Side chains at the interface of an antibody Fv and a nucleotidyltransferase domain

The target was a nucleotidyltransferase domain-containing protein from the Bacteroidota/Chlorobiota group, possibly one domain of a longer chain. Its family transfers nucleotides onto other molecules.

Target sequence: MVKRHNRAILIAKKYIDHLRKNNIKVEKAYLYGSYANGRAHKDSDIDIVVVSSEFKGSRYDESVRLAKLRRPINLHISPLAYNPKDFTKQNLIPYEAMTNGIRIA

The site combined helix residues (His5, Asn6, Ile9, Ala36, Asn37, Tyr95, Met98, Thr99, Asn100), strand residues (Lys28, Ile102, Arg103, Ile104, Ala105) and loop residues (Gly38, Arg39, Gly101). It therefore offered greasy patches, positive charges and exposed backbone. The binder was an antibody Fv, with a heavy and a light chain, each numbered sequentially from its first residue.

Starting heavy and light chains: VH: QVQLQQSGPDVVRPGVSVKISCKGSGYDFTLYHMHWVKQSHAKSLEWIGVIEPFDDETKYNQKFKGKAAITVDKSSSTAYLELARLTSEDSAIYYCASQYGGIPMAYWGQGTSVTVSS VL: DIVLTQSPATLSVTPGDSVSLSCRASQTVNKYLHWYQQKSHESPRLLIKYASTLLSGIPSRFSGSGSGTDFTLSINSVETEDFGMYFCQQNYNYPFTFGAGTKLELK

In silico complex, binder last:
């Protein structure tokens, strides 16, 4: 349980570094979901919210772009892209990330 | 192992301020929210607020705005709660609680007693 | 603010009894409801997170159930070490709030 939690944090941090090396401006990032709250099993997704003012397309398209960058890091990474305008407590995933997530960037 | 060590008890006069410290060890302090909770003599627990040590972002219970100020010193892995213009209603035990492990208030400090006497 | 109402205020039992403690929220908190134990002169100890998930090291005689507004902490066959205060706490909306507690005491 603690081992999976700490491993997920290390993987998430490596992923954020990789995003930055690929010219993505990461303004904030959170680990959320089962790895953040200790309910993860070995097949659980590593849920990561990435916040950048440079995400101007649809959330789906930007998240797919982020997902293509996971391959050299870990295939369980499930990234979601948010523009700061939409990263507010009125939206479910931003609220969960801000309230219960782990700040990794 | 996760430890939160709080500063010792304070006995103070009305009208002054007090600053309580909470030093975290055994984990990466900057990753996890730090909460502060008041426990009055009636055994009631009140959430004061939270800070993200990464960038000092805070959220306060409206009841404590103007009374409480939450800060951190990342270099010493220490959170602080400052209480201003103390009255007898501020006499309580104050706890810090870390969000380590992915849930709010999972690990608690030992508590700091503040007594306001005339 | 979301008000958490715990009942009963006091529960007097003999070791071996099975008990249920109630926590009712004034509006939905989904599963963002947590249970703490506090013994005399100690800090609160987290027992159950997200309504029903038992923390590591907590005896299996403790269990939690509910979602939305109605939540229950159950202790199957109370032991003498279980006496103390029990609080529910929600982190669904700010400000986070606690119930007033249920005192579990020896009859």
């Amino acid at each position: 349980m603690v081992k999976r939690h700490n491993r997920a944090i290390l993987i998430a941090k490596k992923y954020i570094d990789h995003l930055r090396k690929n010219n993505i401006k990461v303004e904030k990032a959170y680990l959320y979901g089962s790895y953040a709250n200790g309910r993860a099993h070995k097949d659980s997704d590593i849920d990561i919210v990435v916040v950048s003012s440079e995400f101007k397309g649809s959330r789906y398209d930007e998240s797919v772009r982020l997902a293509k960058l996971r391959r050299p890091i870990n295939l369980h990474i499930s990234p979601l892209a948010y523009n700061p305008k939409d990263f507010t407590k009125q939206n479910l995933i931003p609220y969960e990330a801000m309230t219960n997530g782990i700040r990794i960037a | 192992q996760v430890q939160l060590q709080q500063s010792g008890p304070d006995v103070v006069r009305p009208g002054v301020s007090v600053k309580i410290s909470c030093k975290g060890s055994g984990y990466d302090f900057t990753l996890y929210h730090m909460h502060w909770v008041k426990q009055s003599h009636a055994k009631s627990l009140e959430w004061i607020g939270v800070i993200e040590p990464f960038d000092d972002e805070t959220k306060y219970n409206q009841k404590f705005k103007g009374k409480a100020a939450i800060t951190v010193d990342k270099s010493s892995s220490t959170a602080y709660l400052e209480l201003a213009r103390l009255t007898s209603e501020d006499s309580a035990i104050y706890y810090c609680a870390s969000q380590y492990g992915g849930i709010p208030m999972a690990y608690w400090g030992q508590g700091t007693s503040v007594t306001v006497s005339s | 603010d979301i008000v958490l109402t715990q009942s009963p205020a006091t529960l007097s039992v003999t070791p071996g009894d099975s008990v249920s403690l109630s926590c009712r929220a004034s509006q939905t908190v989904n599963k963002y409801l947590h249970w703490y134990q506090q013994k005399s002169h100690e800090s609160p100890r987290l027992l159950i997170k997200y309504a029903s998930t038992l923390l590591s090291g907590i005896p299996s005689r403790f269990s939690g159930s509910g979602s939305g507004t109605d939540f229950t902490l159950s202790i199957n066959s109370v032991e003498t070490e279980d006496f103390g205060m029990y609080f529910c706490q929600q982190n669904y909306n700010y400000p986070f709030t606690f119930g007033a507690g249920t005192k579990l005491e020896l009859k």

Each mutant below was compared with the parent sequence, meaning the best design up to that point. The structures and the binding effects were all computed, not measured, and any of them may be mistaken.

The first mutant changed heavy Tyr32 to His. Predicted affinity decreased sharply, and the parent sequence stayed. Tyr32, in CDR-H1, had hydrogen-bonded to the target's His5 and packed against its Ile102. With His, the model gave no interface clear enough to trust. Histidine's smaller, more polar ring probably suits greasy Ile102 less well.

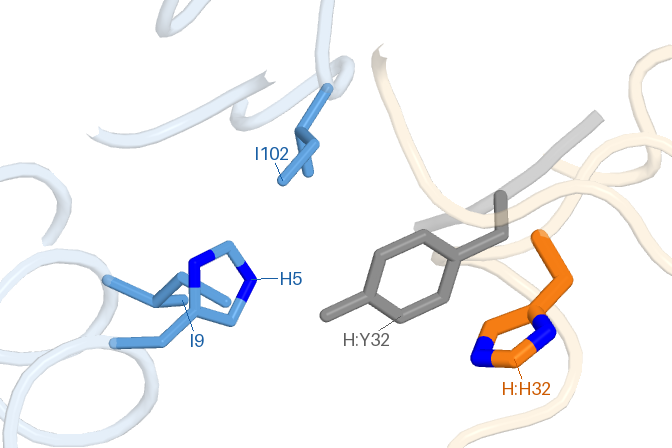
Heavy Tyr32 to His beside the target's His5, Ile9 and Ile102, with the old side chain in gray, the new one in orange and the target in blue. Throughout, dashed lines are the polar contacts of just the one model drawn; a bond that most other predictions lack is treated as absent in the text.

The next mutant changed light Asn93 to Ile. Predicted affinity increased, and this became the parent sequence. In CDR-L3, the backbone of Asn93 had hydrogen-bonded to the target's Tyr95; Ile93 made only slight contact there. Nearby, light Tyr94 and Asn91 gained backbone hydrogen bonds to Tyr95 and Asn100, and light Tyr50 packed on Arg39, while light Tyr92 lost its backbone bond to Tyr95. A greasy side chain may simply sit better beside an aromatic one.

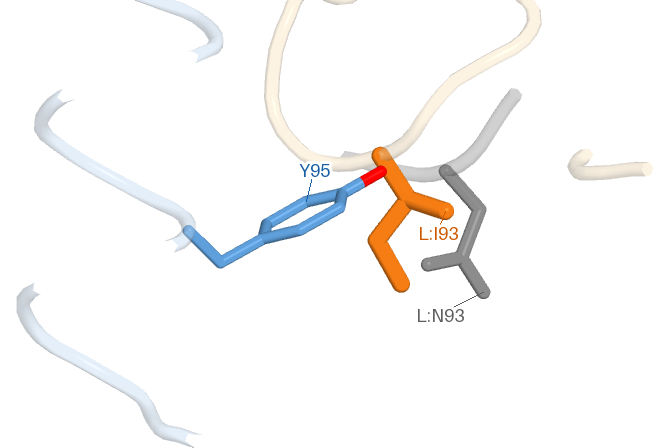
Light Asn93 to Ile beside the target's Tyr95.

Heavy Tyr32 to Glu was then combined with light Asn91 to Asp. The result was a large predicted loss, so the parent sequence was kept. Tyr32 again gave up its contacts with His5 and Ile102, and Asn91 its side-chain and backbone hydrogen bonds to Asn100. No dependable interface was modelled in their place. Glutamate has no ring to offer Ile102, which may have hurt, but the two mutations cannot be separated.

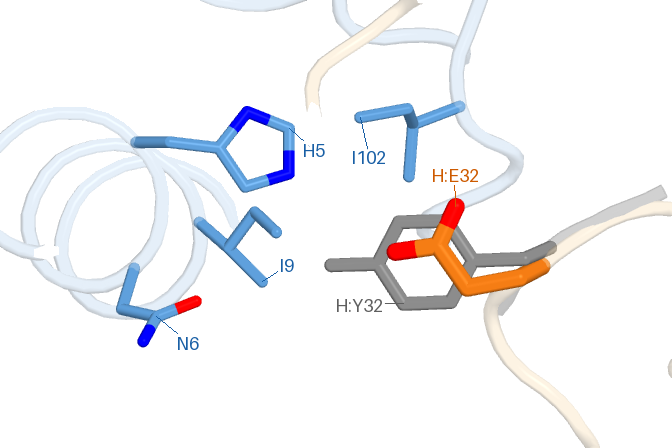
Heavy Tyr32 to Glu, laid onto the earlier design's pose, near the target's His5, Asn6, Ile9 and Ile102.

Three mutations came next: heavy Glu52 to Lys, light Tyr50 to His and light Tyr94 to Ser. Predicted affinity fell heavily, and the parent sequence was unchanged. Glu52, in CDR-H2, had formed a salt bridge with the target's Arg103 and had bonded to and packed on Tyr30. Light Tyr50 had packed on Asn37 and Arg39, and light Tyr94 on Thr99. The new interface could not be modelled reliably. Lysine would place positive charge near Arg103, a plausible part of the loss.

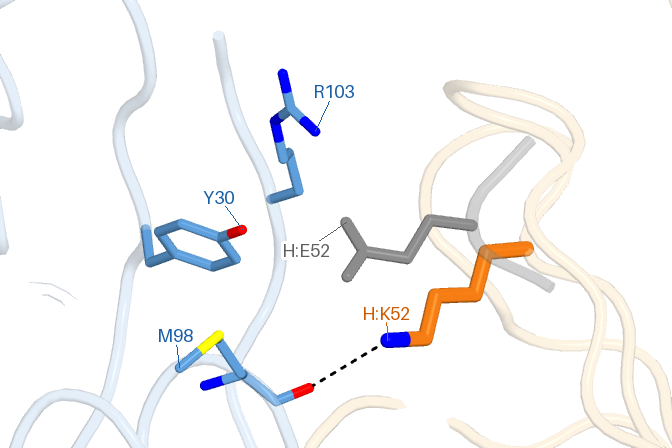
Heavy Glu52 to Lys with the target's Tyr30, Met98 and Arg103.

The following mutant joined light Lys49 to Asp with light Phe96 to Asn. It brought a predicted loss, and the parent sequence stood. Lys49, a framework residue, had lightly contacted Asn37 and Gly38; Asp49 kept only a slight contact with Asn37. Phe96 had grazed Thr99 and Asn100, whereas Asn96 held no lasting contact. Light Tyr32, Tyr50 and Asn91 also lost contacts. Asparagine's smaller side chain may reach less of the target, though neither mutation was tested alone.

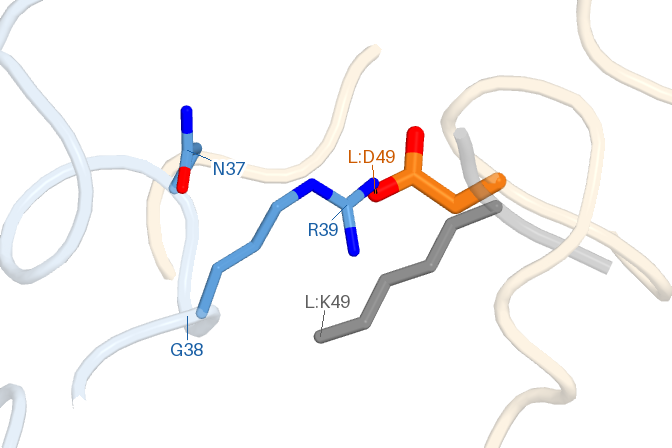
Light Lys49 to Asp near the target's Asn37, Gly38 and Arg39.

Heavy Leu31 to Arg and light Tyr94 to Phe were made together. Predicted affinity was essentially unchanged, so the parent sequence was retained. Arg31 still packed on Ile9 and added packing on Ile102, but it lay close to Lys13, and heavy Asp28 lost its salt bridge with that lysine. Phe94 kept its backbone hydrogen bond to Tyr95 and its packing on Thr99. Repulsion between Arg31 and Lys13 may have offset the added packing.

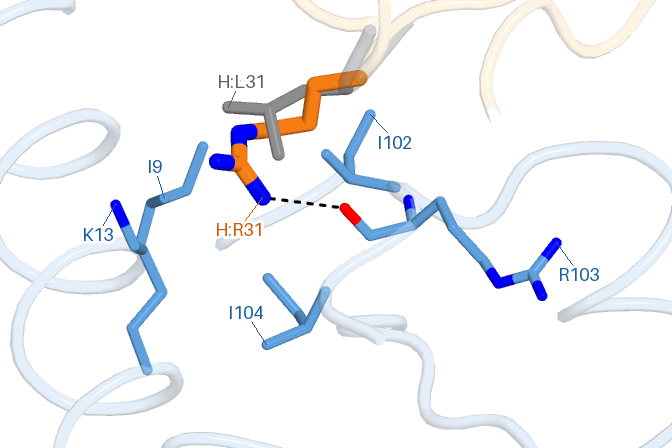
Heavy Leu31 to Arg with the target's Ile9, Lys13, Ile102, Arg103 and Ile104.

Next came heavy Gly101 to Ser, heavy Pro104 to Ala and light Tyr92 to Leu. Together they gave a predicted loss and were not carried forward. In CDR-H3, Ser101 stayed in light contact with His5, Ala36 and Asn37, and also met Gly38. Ala104, smaller than proline, lost a slight contact with Asn100. Leu92 gained a backbone hydrogen bond to Tyr95. These small shifts do not show which mutation was responsible.

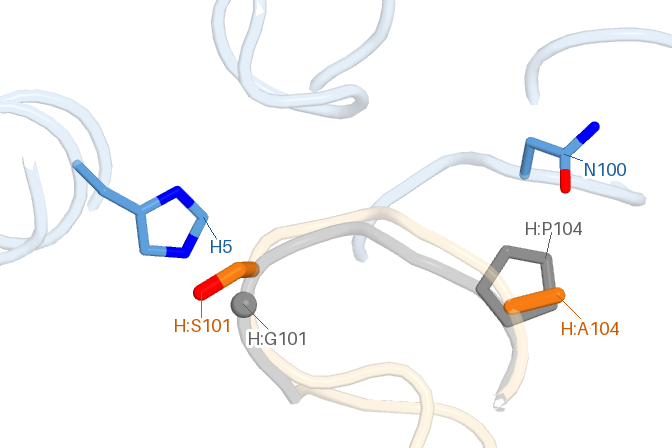
Heavy Gly101 to Ser and Pro104 to Ala near the target's His5 and Asn100.

Heavy Gly101 to Asp was tested alone. The predicted loss was large, and the parent sequence remained. Glycine had lain lightly against His5, Ala36 and Asn37. No trustworthy interface was modelled with aspartate, perhaps because its bulk and charge were poorly tolerated where glycine had no side chain.

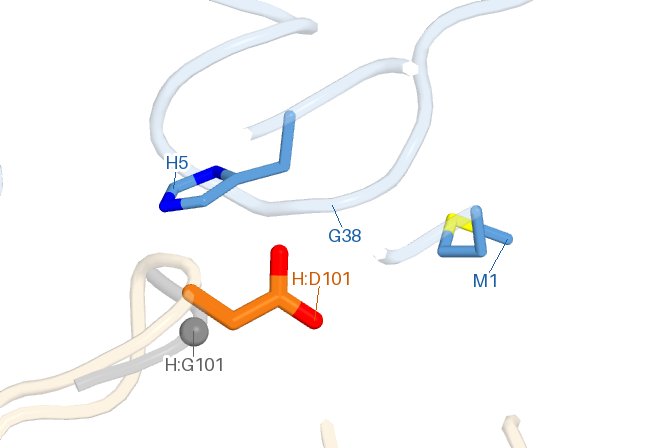
Heavy Gly101 to Asp with the target's Met1, His5 and Gly38.

The next mutant paired heavy His33 to Lys with light Tyr32 to Phe. Predicted affinity increased, and the pair entered the parent sequence. In CDR-H1, the side chain of His33 had hydrogen-bonded to the backbone of Met98; that of Lys33 bonded to the backbone of both Met98 and Thr99. Light Phe32 gave up Tyr32's contacts with Glu96 and packed on Asn100. Lysine's longer, flexible side chain may explain the extra bond, but the gain belongs to the pair.

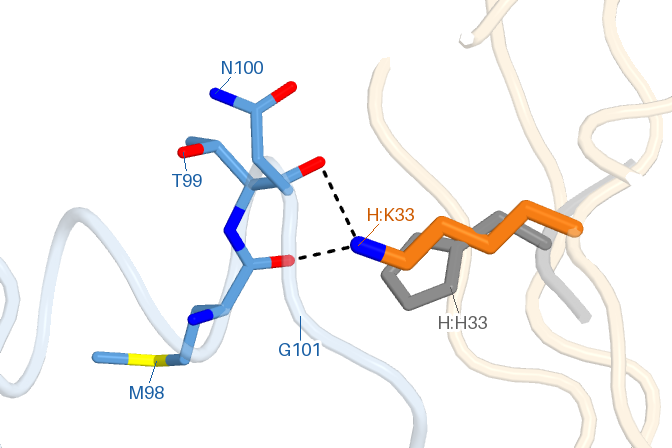
Heavy His33 to Lys with the target's Met98, Thr99, Asn100 and Gly101.

Heavy Gln99 to Arg was combined with light Asn91 to Ser and light Tyr92 to Leu. This too was a predicted gain, and all three mutations were carried forward. Gln99, in CDR-H3, had only light contact with Thr99, Asn100 and Gly101. The side chain of Arg99 hydrogen-bonded to the backbone of Ala36, Asn100 and Gly101 and packed on Ile102. Ser91 kept the backbone hydrogen bond to Asn100 but not the side-chain one, and Leu92 made slight contacts. Arginine's long, polar side chain probably helped, though its share is unproven.

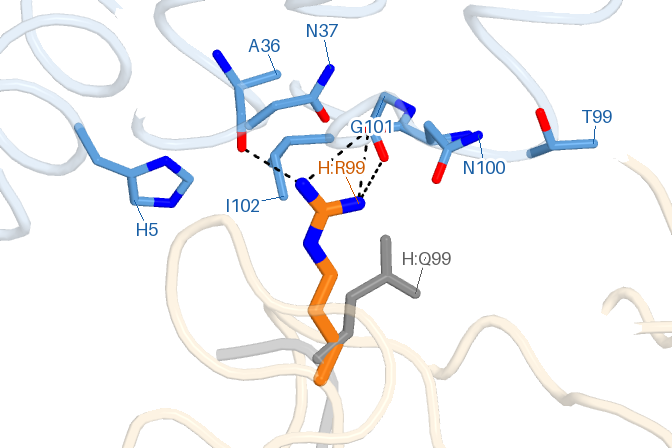
Heavy Gln99 to Arg with the target's His5, Ala36, Asn37, Thr99, Asn100, Gly101 and Ile102.

Another triple mutant carried heavy Asp55 to Glu, heavy Arg99 to Met and light Ser91 to Ile. Predicted affinity dropped a long way, leaving the parent sequence in place. Glu55 preserved the salt bridge with Arg103, and Ile91 the backbone bond to Asn100. Met99 packed on Asn100 and Ile102 but lost all of Arg99's hydrogen bonds, which methionine's nonpolar side chain could not replace. That is the clearest difference, not proof of cause.

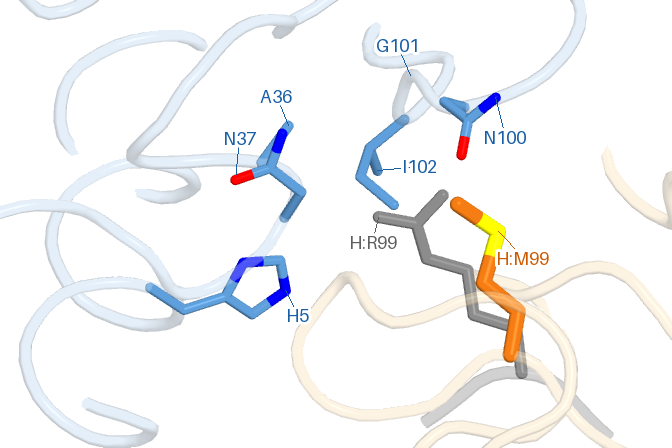
Heavy Arg99 to Met with the target's His5, Ala36, Asn37, Asn100, Gly101 and Ile102.

Heavy Leu31 to Ile, heavy Phe54 to Glu and heavy Arg99 to Leu followed as one mutant. It showed a large predicted loss and was set aside. Ile31 still packed on Ile9 and Ile102. Glu54 kept packing on Arg103 but lost Ala105, and Leu99 retained only a faint contact with Ile102. Losing arginine's polar contacts may again have mattered, but three mutations changed at once.

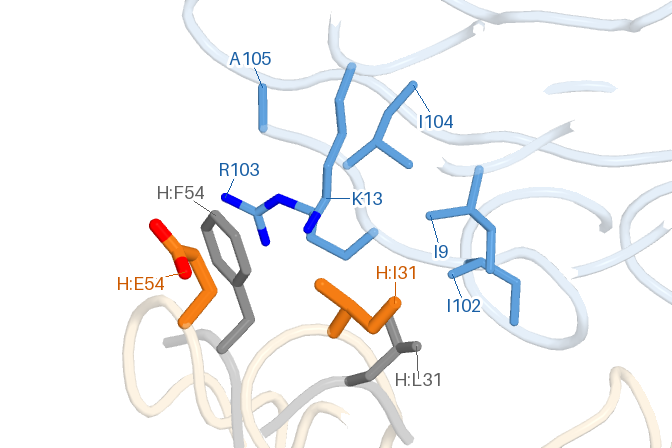
Heavy Leu31 to Ile and Phe54 to Glu with the target's Ile9, Lys13, Ile102, Arg103, Ile104 and Ala105.

Heavy Lys33 to Ser was a single mutation. Predicted affinity decreased greatly, and Lys33 stayed. Its side chain had hydrogen-bonded to the backbone of Met98 and Thr99; with serine, the modelled interface was too uncertain to read. Serine is probably too short to make the same contacts.

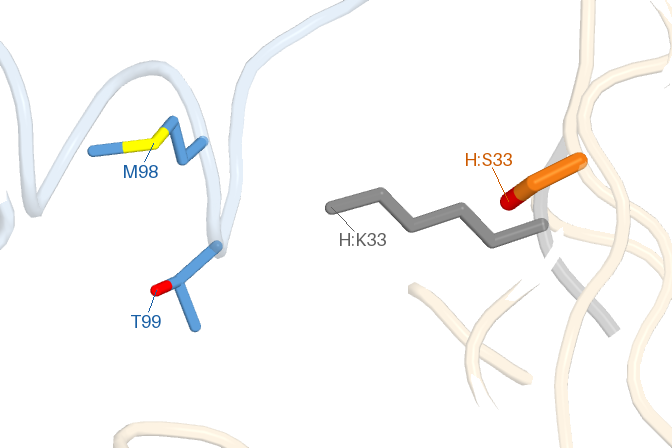
Heavy Lys33 to Ser with the target's Met98 and Thr99.

Then heavy Gly102 to Gln, light Leu92 to Phe and light Ile93 to Phe were combined. The outcome was a predicted loss, with no change to the parent sequence. Gln102 packed on His5, Ala36, Asn37 and Gly38 and hydrogen-bonded to the backbone of Tyr35, while Phe93 packed on Tyr95 as Ile93 had. Heavy Arg99 lost its bond to Gly101, and light Tyr50 its packing on Arg39. Overall, the contacts do not clearly explain the result.

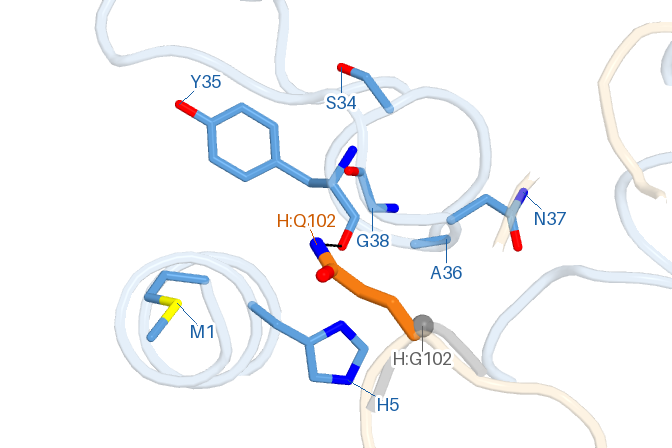
Heavy Gly102 to Gln with the target's Met1, His5, Ser34, Tyr35, Ala36, Asn37 and Gly38.

The last mutant combined heavy Phe54 to Arg with heavy Arg99 to Gly. A large predicted loss followed, and the parent sequence was kept. Arg54 still packed on Arg103 and Ala105 and bonded to the backbone of Arg103, but it set two positive charges close together. Gly99, with no side chain, lost every steady contact. Either change could have contributed.

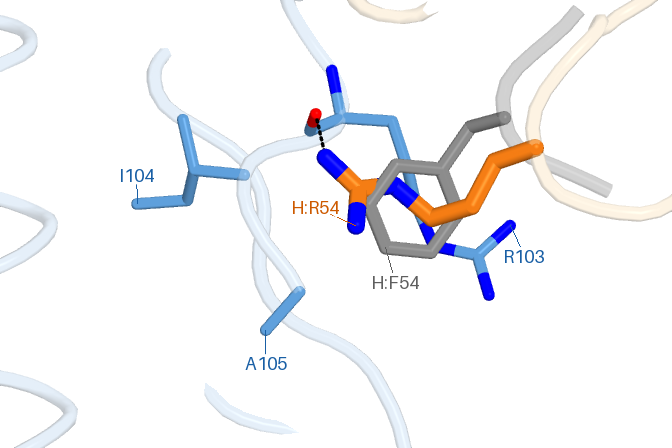
Heavy Phe54 to Arg with the target's Arg103, Ile104 and Ala105.

The best design was therefore the one with heavy His33 to Lys and Gln99 to Arg, and light Tyr32 to Phe, Asn91 to Ser, Tyr92 to Leu and Asn93 to Ile. Its predicted gain over the starting design was large, and its interface was modelled with confidence.

Final heavy and light chains: VH: QVQLQQSGPDVVRPGVSVKISCKGSGYDFTLYKMHWVKQSHAKSLEWIGVIEPFDDETKYNQKFKGKAAITVDKSSSTAYLELARLTSEDSAIYYCASRYGGIPMAYWGQGTSVTVSS VL: DIVLTQSPATLSVTPGDSVSLSCRASQTVNKFLHWYQQKSHESPRLLIKYASTLLSGIPSRFSGSGSGTDFTLSINSVETEDFGMYFCQQSLIYPFTFGAGTKLELK

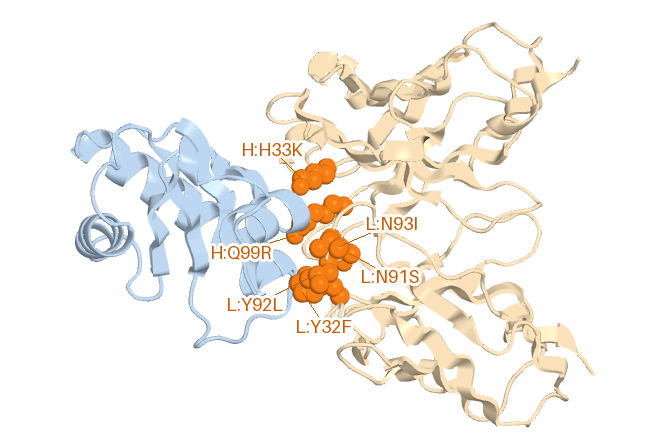
The whole final complex, with the target in pale blue, the binder in pale orange and the side chains that differ from the start as orange spheres.

For this target, the predictions favor a heavy chain that keeps Tyr32 against His5 and Ile102, since both replacements came with large predicted losses, one of them tested alone. Position 33 wants a side chain long enough to hydrogen-bond to the backbone of Met98 and Thr99; lysine clearly outranked serine, while its advantage over histidine was seen only alongside another mutation. Position 99 seems to want arginine, whose side chain bonds to exposed backbone and packs on Ile102. Methionine, leucine and glycine there all accompanied large predicted losses, though never alone.

Heavy Phe54 is best kept against Arg103 and Ala105, and an acidic residue at 55 to pair with Arg103, though neither preference was isolated. Heavy Gly101 should not become aspartate, and serine there brought no demonstrated benefit. On the light chain, isoleucine at 93 suits Tyr95 better than asparagine does, while Phe32 and Ser91 are supported only as parts of successful combinations. Leu92 appeared in both a gain and a loss, so its own effect is unclear.

Added positive charge near Lys13 or Arg103 deserves caution: Lys52 and Arg54 appeared in mutants with large predicted losses, and Arg31 in one with no net change. Extra contacts alone are not a reliable guide either, as Gln102 showed.